# Nanobody mutants against ubiquitin-related modifier 1 homolog

Target, eukaryotic ubiquitin-related modifier 1 homolog: MTTLELQFGGGLEALFSHKKQMEVRVPDESVRTIKDLIEYIRTTLIRERHDMFISQGTLRPGILVLVNDVDWELVDAREYVLKEGDHISFISTLHGG

Starting nanobody, numbered sequentially along the chain: EVQLVESGGGLVQPGGSLRLSCAASGRTLSDYYLAWFRQAPGQEREFVAGIIWSVGFTLYADSVRGRFTNSRDNSKNTLYLQMNSLRAEDTAVYYCAARILYGGGSYRDENYFKYWGQGTLVTVSS

The predicted pose of the binder on its target:
């Protein structure tokens, strides 16, 4: 099991009963990378309005992904290997300001 | 292009509060991430709090979480830092900084921030 701190923002918290932050324990044999985490979130944590998170089989465009406050592109994006205690944030940025 | 002007610094007793402002001009901030950094004498500049301007999502340094509140007023192009329960170790020059949101990299590392204000001094002393 790998313990993660997940954060959701920019309106995505609505998918999680308005919880902006949650601690999750994921099976580390099946949830190894952020790609796997995205699928875990889609299937296990979201009950409705999945299109706010996934579009055409991938993370919806305009969602910023931070790994310990670093843009995931700096740390191998979808292929980043999750570590115990990681902070993973998903923030939708494509709504009007 | 983006100009940042901090204000609101001053002398305050431990346990007190201050509110800092950072007035931004020159561009709309919708594609920007703004942050507060601070530098105490003899120390490196350190991240305090940041905000994704378009959606108001905030990040905090562990040392200030629960005591400081980062917020913005989109109509006034102004970033605010409400500092409560101030301690002597919060004494520093506080800087407002801005970077493009989608430029990658770290949102806590000063080297990714292109625009900086002049700083405002906060002194916490009994």
């Amino acid at each position: 099991m790998t313990t993660l701190e997940l954060q959701f923002g920019g309106g995505l918290e609505a998918l999680f009963s308005h919880k902006k932050q949650m601690e999750v324990r994921v099976p580390d044999e099946s949830v190894r990378t952020i790609k796997d985490l995205i699928e875990y979130i889609r299937t296990t944590l979201i009950r409705e309005r999945h299109d706010m998170f996934i579009s055409q089989g991938t993370l919806r465009p305009g969602i910023l992904v931070l790994v310990n406050d670093v843009d995931w592109e700096l740390v191998d994006a979808r292929e980043y290997v999750l570590k115990e205690g990681d902070h993973i944030s998903f923030i939708s940025t494509l709504h009007g300001g | 292009e983006v100009q940042l002007v901090e204000s609101g610094g001053g002398l305050v007793q431990p346990g007190g509060s201050l509110r800092l402002s950072c007035a931004a001009s020159g561009r709309t901030l919708s594609d920007y991430y703004l942050a507060w950094f601070r530098q105490a004498p003899g120390q490196e500049r350190e991240f305090v709090a940041g905000i994704i301007w378009s959606v108001g999502f905030t990040l905090y340094a562990d040392s200030v979480r629960g005591r400081f509140t980062n917020s913005r007023d989109n109509s006034k192009n102004t970033l605010y830092l409400q500092m409560n329960s101030l301690r002597a170790e919060d004494t520093a020059v506080y800087y407002c900084a801005a970077r493009i949101l989608y430029g990658g990299g770290s949102y806590r590392d000063e080297n990714y921030f292109k625009y900086w204000g002049q700083g405002t001094l906060v002194t916490v002393s009994s």

All structures were predicted, and all binding outcomes were computed from them rather than measured.

## 1. p.Tyr102Phe and p.Tyr107Lys

In the binder's CDR3, Tyr102 hydrogen-bonded to target Thr93, while Tyr107 lay against target Leu66 and Asp71 and formed a backbone hydrogen bond with Asp69. The modelled interface deteriorated sharply relative to the parent, the best design so far. No reliable binding mode emerged, possibly because a hydroxyl and an aromatic contact were both removed.

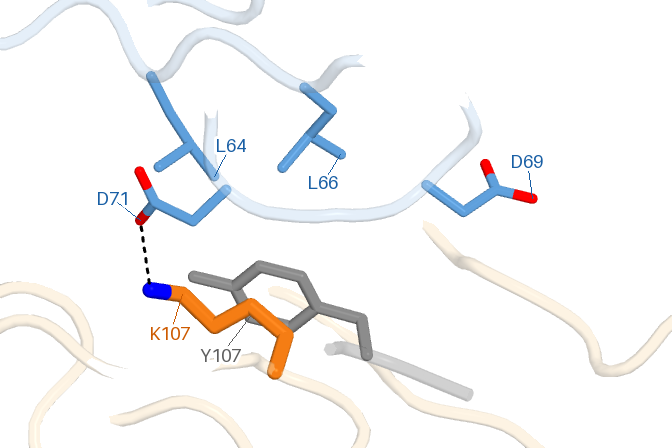
Close-up of p.Tyr107Lys with target Leu64, Leu66, Asp69 and Asp71, showing the old side chain in gray, the new in orange and target residues in blue. The close-ups each come from a single predicted structure, whose polar contacts are dashed; a bond that most other predictions lack is treated as absent in the text.

## 2. p.Gly104Phe

Gly104 in CDR3 only grazed target Asp71. The mutant was predicted to bind far more weakly. Its placement was uncertain; the loop, as arranged in this parent, may have lacked room for a ring.

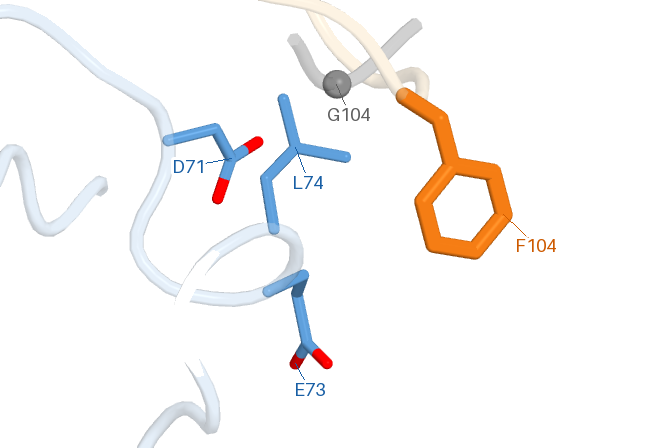
Mutation p.Gly104Phe with target Asp71, Glu73 and Leu74.

## 3. p.Ser54Arg and p.Tyr107Pro

Ser54 in CDR2 brushed target Thr93 and the tail from His95 to Gly97, while Tyr107 contacted Leu66, Asp69 and Asp71. The predicted effect was strongly negative, and the complex was poorly defined. Proline lacks an amide hydrogen and may have disrupted backbone pairing with Asp69, although neither mutation was isolated.

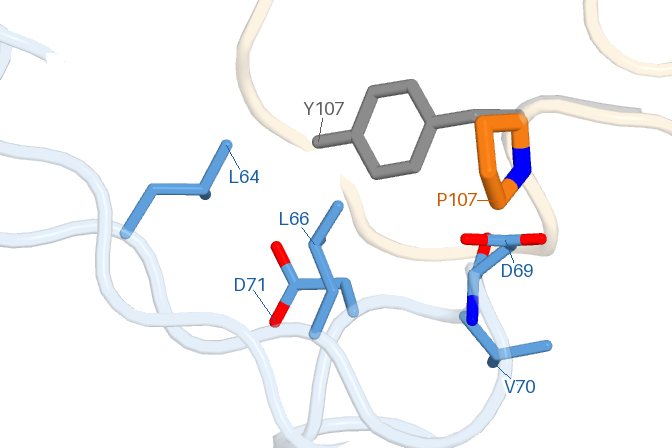
Mutation p.Tyr107Pro, laid onto the parent's pose, with target Leu66, Asp69 and Asp71.

## 4. p.Ser54Asp and p.Phe57Leu

Ser54 skimmed the target's tail, and Phe57, also in CDR2, covered target strand residues Gln7, Gly9 and Ile91. The modelled interface deteriorated, leaving no dependable pose. Leucine perhaps covered the flat surface at Gly9 less well than a ring, but the added charge could also have contributed.

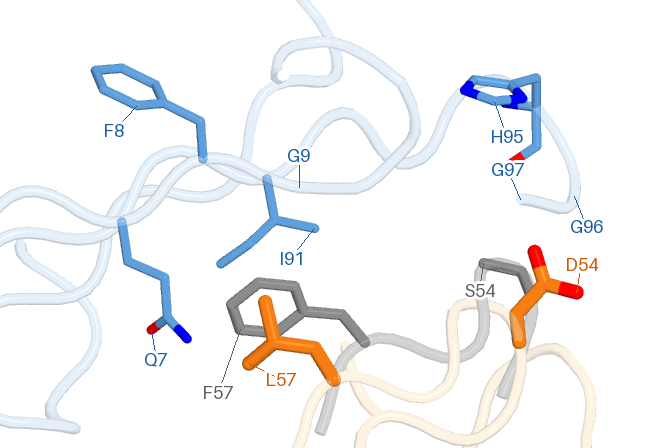
Mutations p.Phe57Leu and p.Ser54Asp with target Gln7, Gly9, Ile91 and His95.

## 5. p.Val55Leu and p.Leu59Phe

These CDR2 residues rested on the target, Val55 at Gly10 and Leu59 at Leu66 and Asp69. Much weaker binding was predicted. The mutant could not be placed reliably, and crowding by either larger side chain was a possible cause.

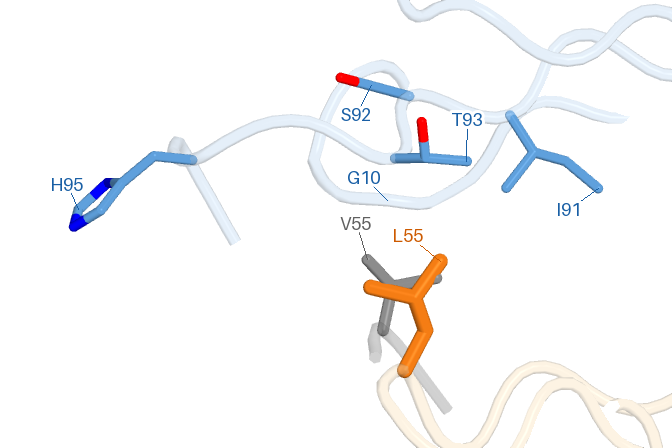
Mutation p.Val55Leu with target Gly10, Ile91 and Thr93.

## 6. p.Tyr107Leu

Tyr107 spanned target Leu66 and Asp71, with its backbone bonded to Asp69. The predicted effect was negative. The binding mode became uncertain, suggesting that this parent relied on the ring's broad contact.

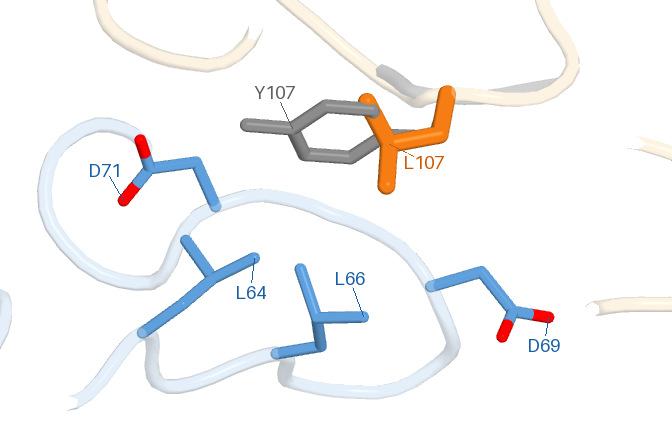
Mutation p.Tyr107Leu with target Leu64, Leu66, Asp69 and Asp71.

## 7. p.Ile52Pro and p.Leu101Glu

Ile52 in CDR2 met target Ile91, and Leu101 in CDR3 met target Thr93. The modelled interface deteriorated severely, with no trustworthy pose. Proline may have distorted CDR2, or glutamate may have been ill suited to a site that had held a nonpolar group.

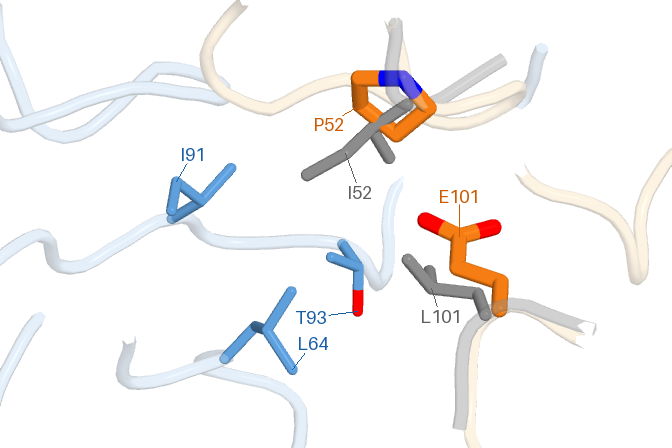
Mutations p.Leu101Glu and p.Ile52Pro, laid onto the parent's pose, with target Leu64, Ile91 and Thr93.

## 8. p.Gly105Ser and p.Tyr107Leu

Gly105 and Tyr107 formed backbone hydrogen bonds with target Asp71 and Asp69, respectively, and the ring touched Leu66 and Asp71. The mutant was predicted to bind more weakly. As with leucine alone, its position was unresolved, so serine offered no evident rescue.

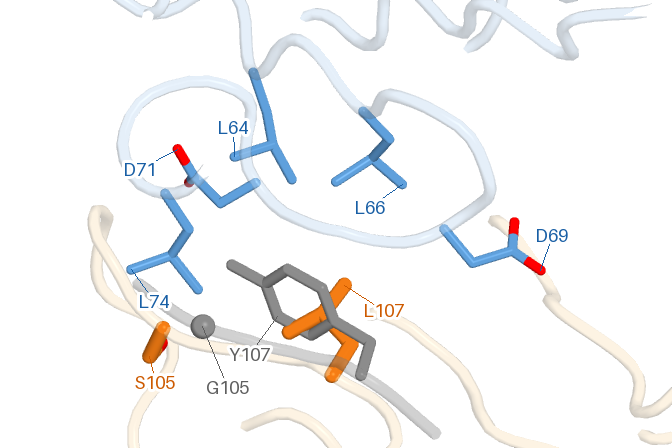
Mutations p.Tyr107Leu and p.Gly105Ser with target Leu66, Asp69, Asp71 and Leu74.

## 9. p.Tyr102Arg and p.Tyr107Leu

Tyr102 hydrogen-bonded to target Thr93, and Tyr107 engaged Leu66, Asp69 and Asp71. The modelled interface improved, and this mutant became the parent.

The binder shifted. Arg102 lay against target Leu64 and Asp71 and formed a salt bridge with the latter, while Leu107 kept the Leu66 contact and the Asp69 backbone bond. Leu101 reached Leu64, but Val55 left Gly10, and Leu59 left Leu66 and Asp69. Since p.Tyr107Leu alone had been unfavorable, arginine probably drove the gain by pairing with the acid, though it was never tested beside Tyr107.

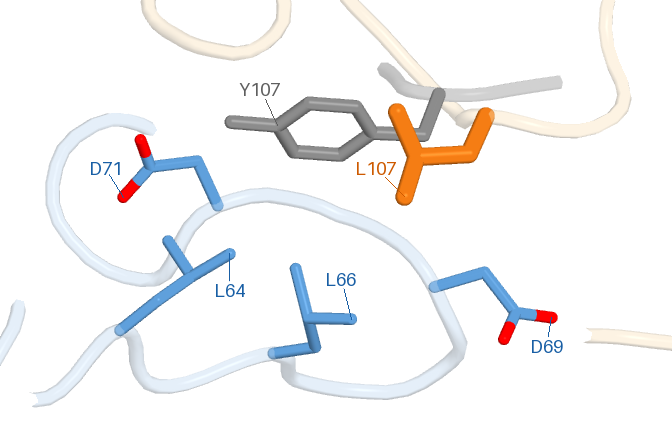
Mutation p.Tyr107Leu with target Leu64, Leu66, Asp69 and Asp71.

## 10. p.Gly105Ser

Gly105 now only brushed target Asp69 and Leu74. Predicted binding weakened greatly. Ser105 made marginal contact with target Asp71 and Leu74. Val55 regained Gly10, Leu59 regained Leu66, and the Gly104 backbone bonded to Asp71, but Ile52 lost Ile91, and both Leu101 and Arg102 lost Leu64. Glycine's flexibility may have allowed the loop to seat those nonpolar contacts.

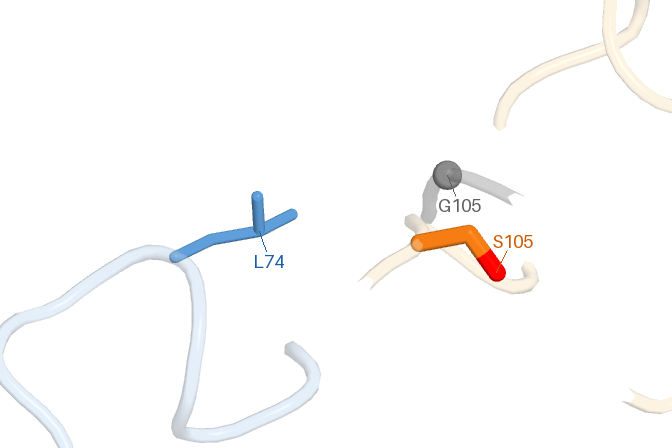
Mutation p.Gly105Ser, with the old binder laid onto the new pose, near target Leu74.

## 11. p.Leu34Met and p.Arg108Gly

Leu34 in CDR1 had no persistent target contact, whereas Arg108 in CDR3 formed a salt bridge with target Asp69. The predicted effect was heavily negative. Neither new residue engaged the target steadily, and Arg102 lost its packing against Asp71. The missing salt bridge was the likelier cause, although the mutations were not separated.

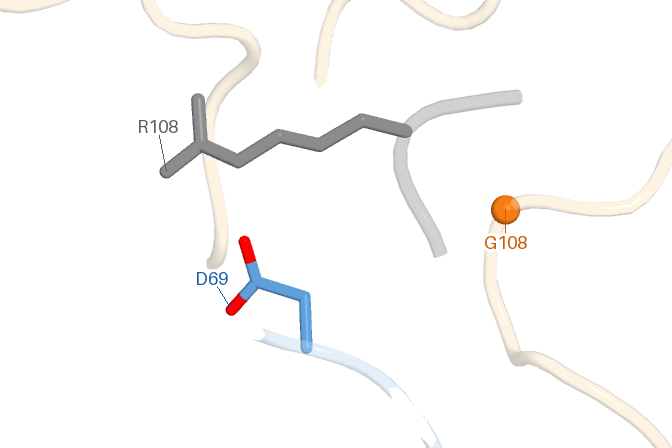
Mutation p.Arg108Gly with target Asp69.

## 12. p.Arg102Asn and p.Gly105Asn

Arg102 touched target Leu64 and paired with Asp71, while Gly105 skimmed Asp69 and Leu74. The modelled interface deteriorated drastically, and no clear binding mode remained. Short, neutral asparagine could not reproduce the salt bridge, and replacing glycine may have further constrained the loop.

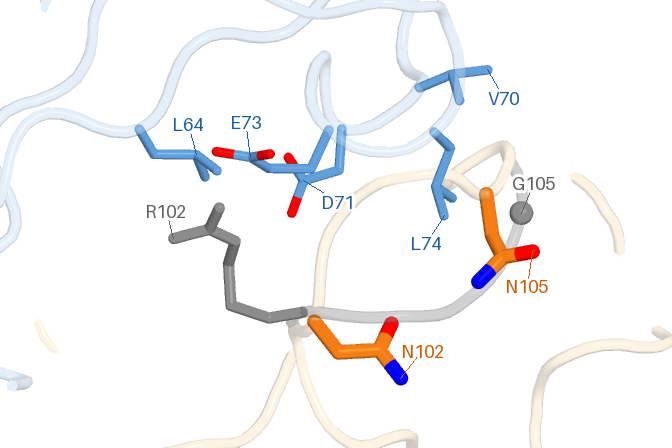
Mutations p.Arg102Asn and p.Gly105Asn, laid onto the parent's pose, with target Leu64, Asp71 and Leu74.

## 13. p.Gly104Phe

In this parent, Gly104 lightly touched Leu74 in a target helix. The mutant was predicted to bind more tightly and was carried forward. Phe104 only grazed target Val70, Asp71 and Leu74, but the binder's Gly103 gained a backbone hydrogen bond to Asp71. The benefit may therefore have come from loop shape. The same mutation had been strongly unfavorable in mutant 2, so it apparently depended on the context created by Arg102 and Leu107.

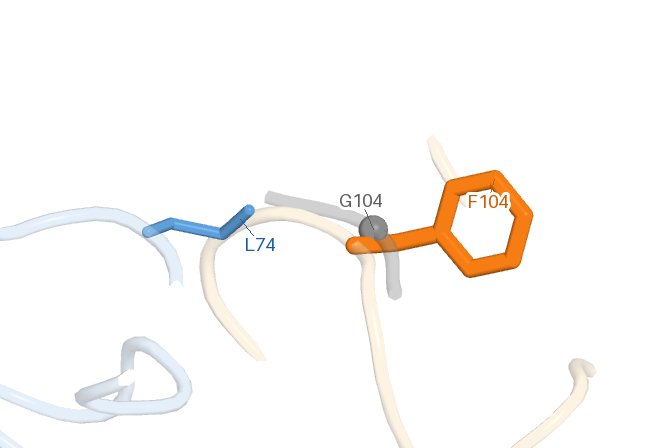
Mutation p.Gly104Phe with target Leu74.

## 14. p.Leu107Phe

Leu107 sat against target Leu66, with its backbone bonded to Asp69. Far weaker binding was predicted. Phe107 kept both interactions and Phe104 settled onto target Leu74, but Leu101 lost Leu64 and Gly103 lost its bond to Asp71. A ring had suited the starting design here, but seemed to displace the rearranged loop.

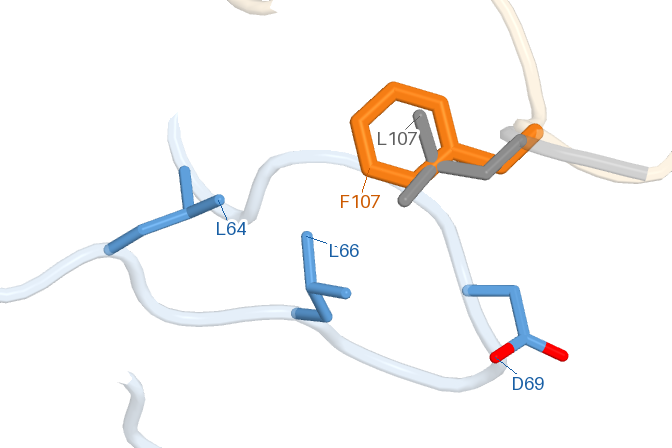
Mutation p.Leu107Phe with target Leu64, Leu66 and Asp69.

## 15. p.Arg102Ile and p.Phe104Trp

Arg102 contacted target Leu64 and paired with Asp71, while Phe104 brushed Val70, Asp71 and Leu74. The predicted effect was strongly negative, and the pose was indeterminate. Isoleucine removed the charge that complemented Asp71, and tryptophan's bulk may have added strain.

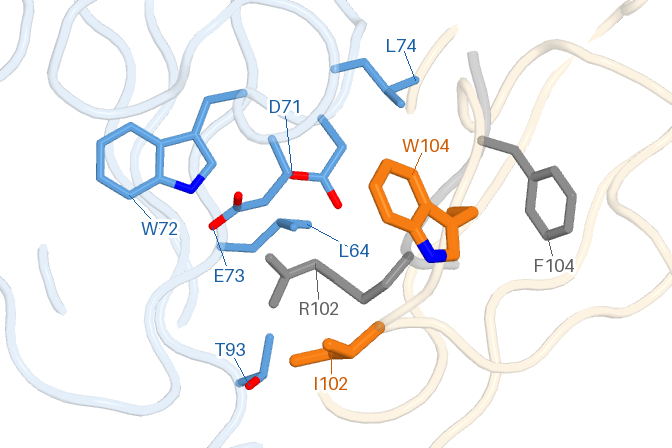
Mutations p.Arg102Ile and p.Phe104Trp with target Leu64, Asp71, Trp72 and Leu74.

## 16. p.Val55Asn and p.Ser106Arg

Val55 by now rested against target Gly10 and Thr93, and Ser106 in CDR3 skirted the target from Asn68 to Val70. The modelled interface deteriorated sharply, with no reliable placement. The parent's contacts did not reveal whether the polar amide or the long arginine was responsible.

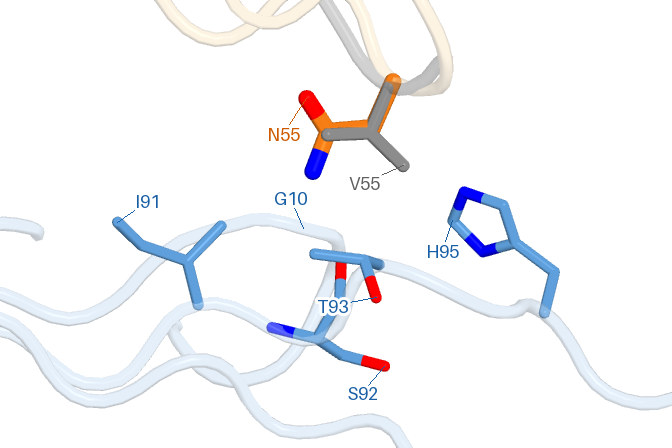
Mutation p.Val55Asn, laid onto the parent's pose, with target Gly10, Ile91 and Thr93.

## 17. p.Arg102Ile and p.Leu107Arg

Arg102 engaged target Leu64 and Asp71, and Leu107 engaged Leu66 and Asp69. This mutant was predicted to bind much more weakly and could not be positioned with confidence. Moving the positive charge along the loop probably sacrificed both the Asp71 salt bridge and a nonpolar partner for Leu66.

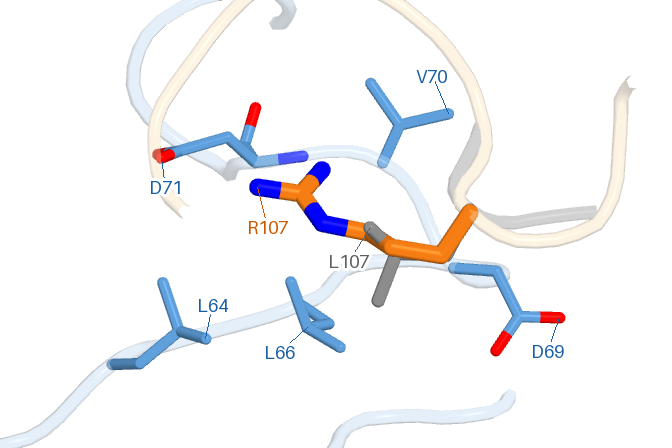
Mutation p.Leu107Arg with target Leu66, Asp69 and Asp71.

## 18. p.Val55Ala and p.Gly56Ala

Val55 touched target Gly10 and Thr93, while its CDR2 neighbor Gly56 had no lasting target contact. The predicted effect was positive, and both mutations were retained. Ala55 only skimmed target Gly10, Ile91 and Ser92, and Ala56 stayed clear. No new contact explained the gain; relieved crowding or a stiffer loop was possible, and neither mutation could be credited alone.

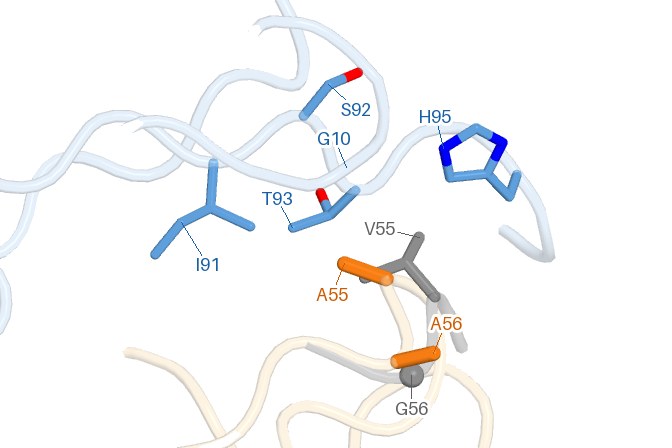
Mutations p.Val55Ala and p.Gly56Ala with target Gly10, Ile91, Ser92 and Thr93.

## Final design and target preferences

Mutant 18 was the best overall, with a confidently modelled interface and far tighter predicted binding than the starting nanobody. It carried p.Val55Ala, p.Gly56Ala, p.Tyr102Arg, p.Gly104Phe and p.Tyr107Leu.

Final sequence: EVQLVESGGGLVQPGGSLRLSCAASGRTLSDYYLAWFRQAPGQEREFVAGIIWSAAFTLYADSVRGRFTNSRDNSKNTLYLQMNSLRAEDTAVYYCAARILRGFGSLRDENYFKYWGQGTLVTVSS

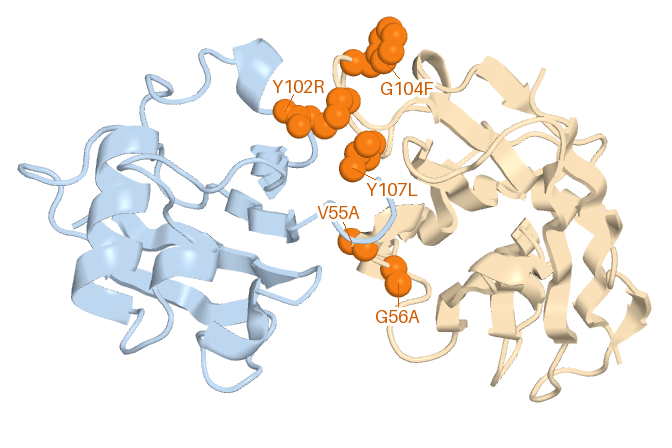
The whole final complex, with the target in pale blue, the binder in pale orange and side chains differing from the start as orange spheres.

The predictions favored a binder that paired two target acids with arginines: Asp71 with Arg102 and Asp69 with Arg108. Backbone hydrogen bonds from binder Gly103 and Leu107 reinforced the same two sites. Nonpolar side chains covered the adjacent target strands, with Leu101 on Leu64, Leu107 on Leu66, Ile52 on Ile91, and the Phe57 ring across Gln7, Gly9 and Ile91.

At the binder's margins, the models favored alanines at 55 and 56 as a pair, glycine at 105, and phenylalanine at 104 once Arg102 and Leu107 were present. They disfavored replacing either arginine, enlarging Leu107 in the rearranged loop, and introducing proline or charge at the nonpolar contacts, although most of these changes were tested only in pairs.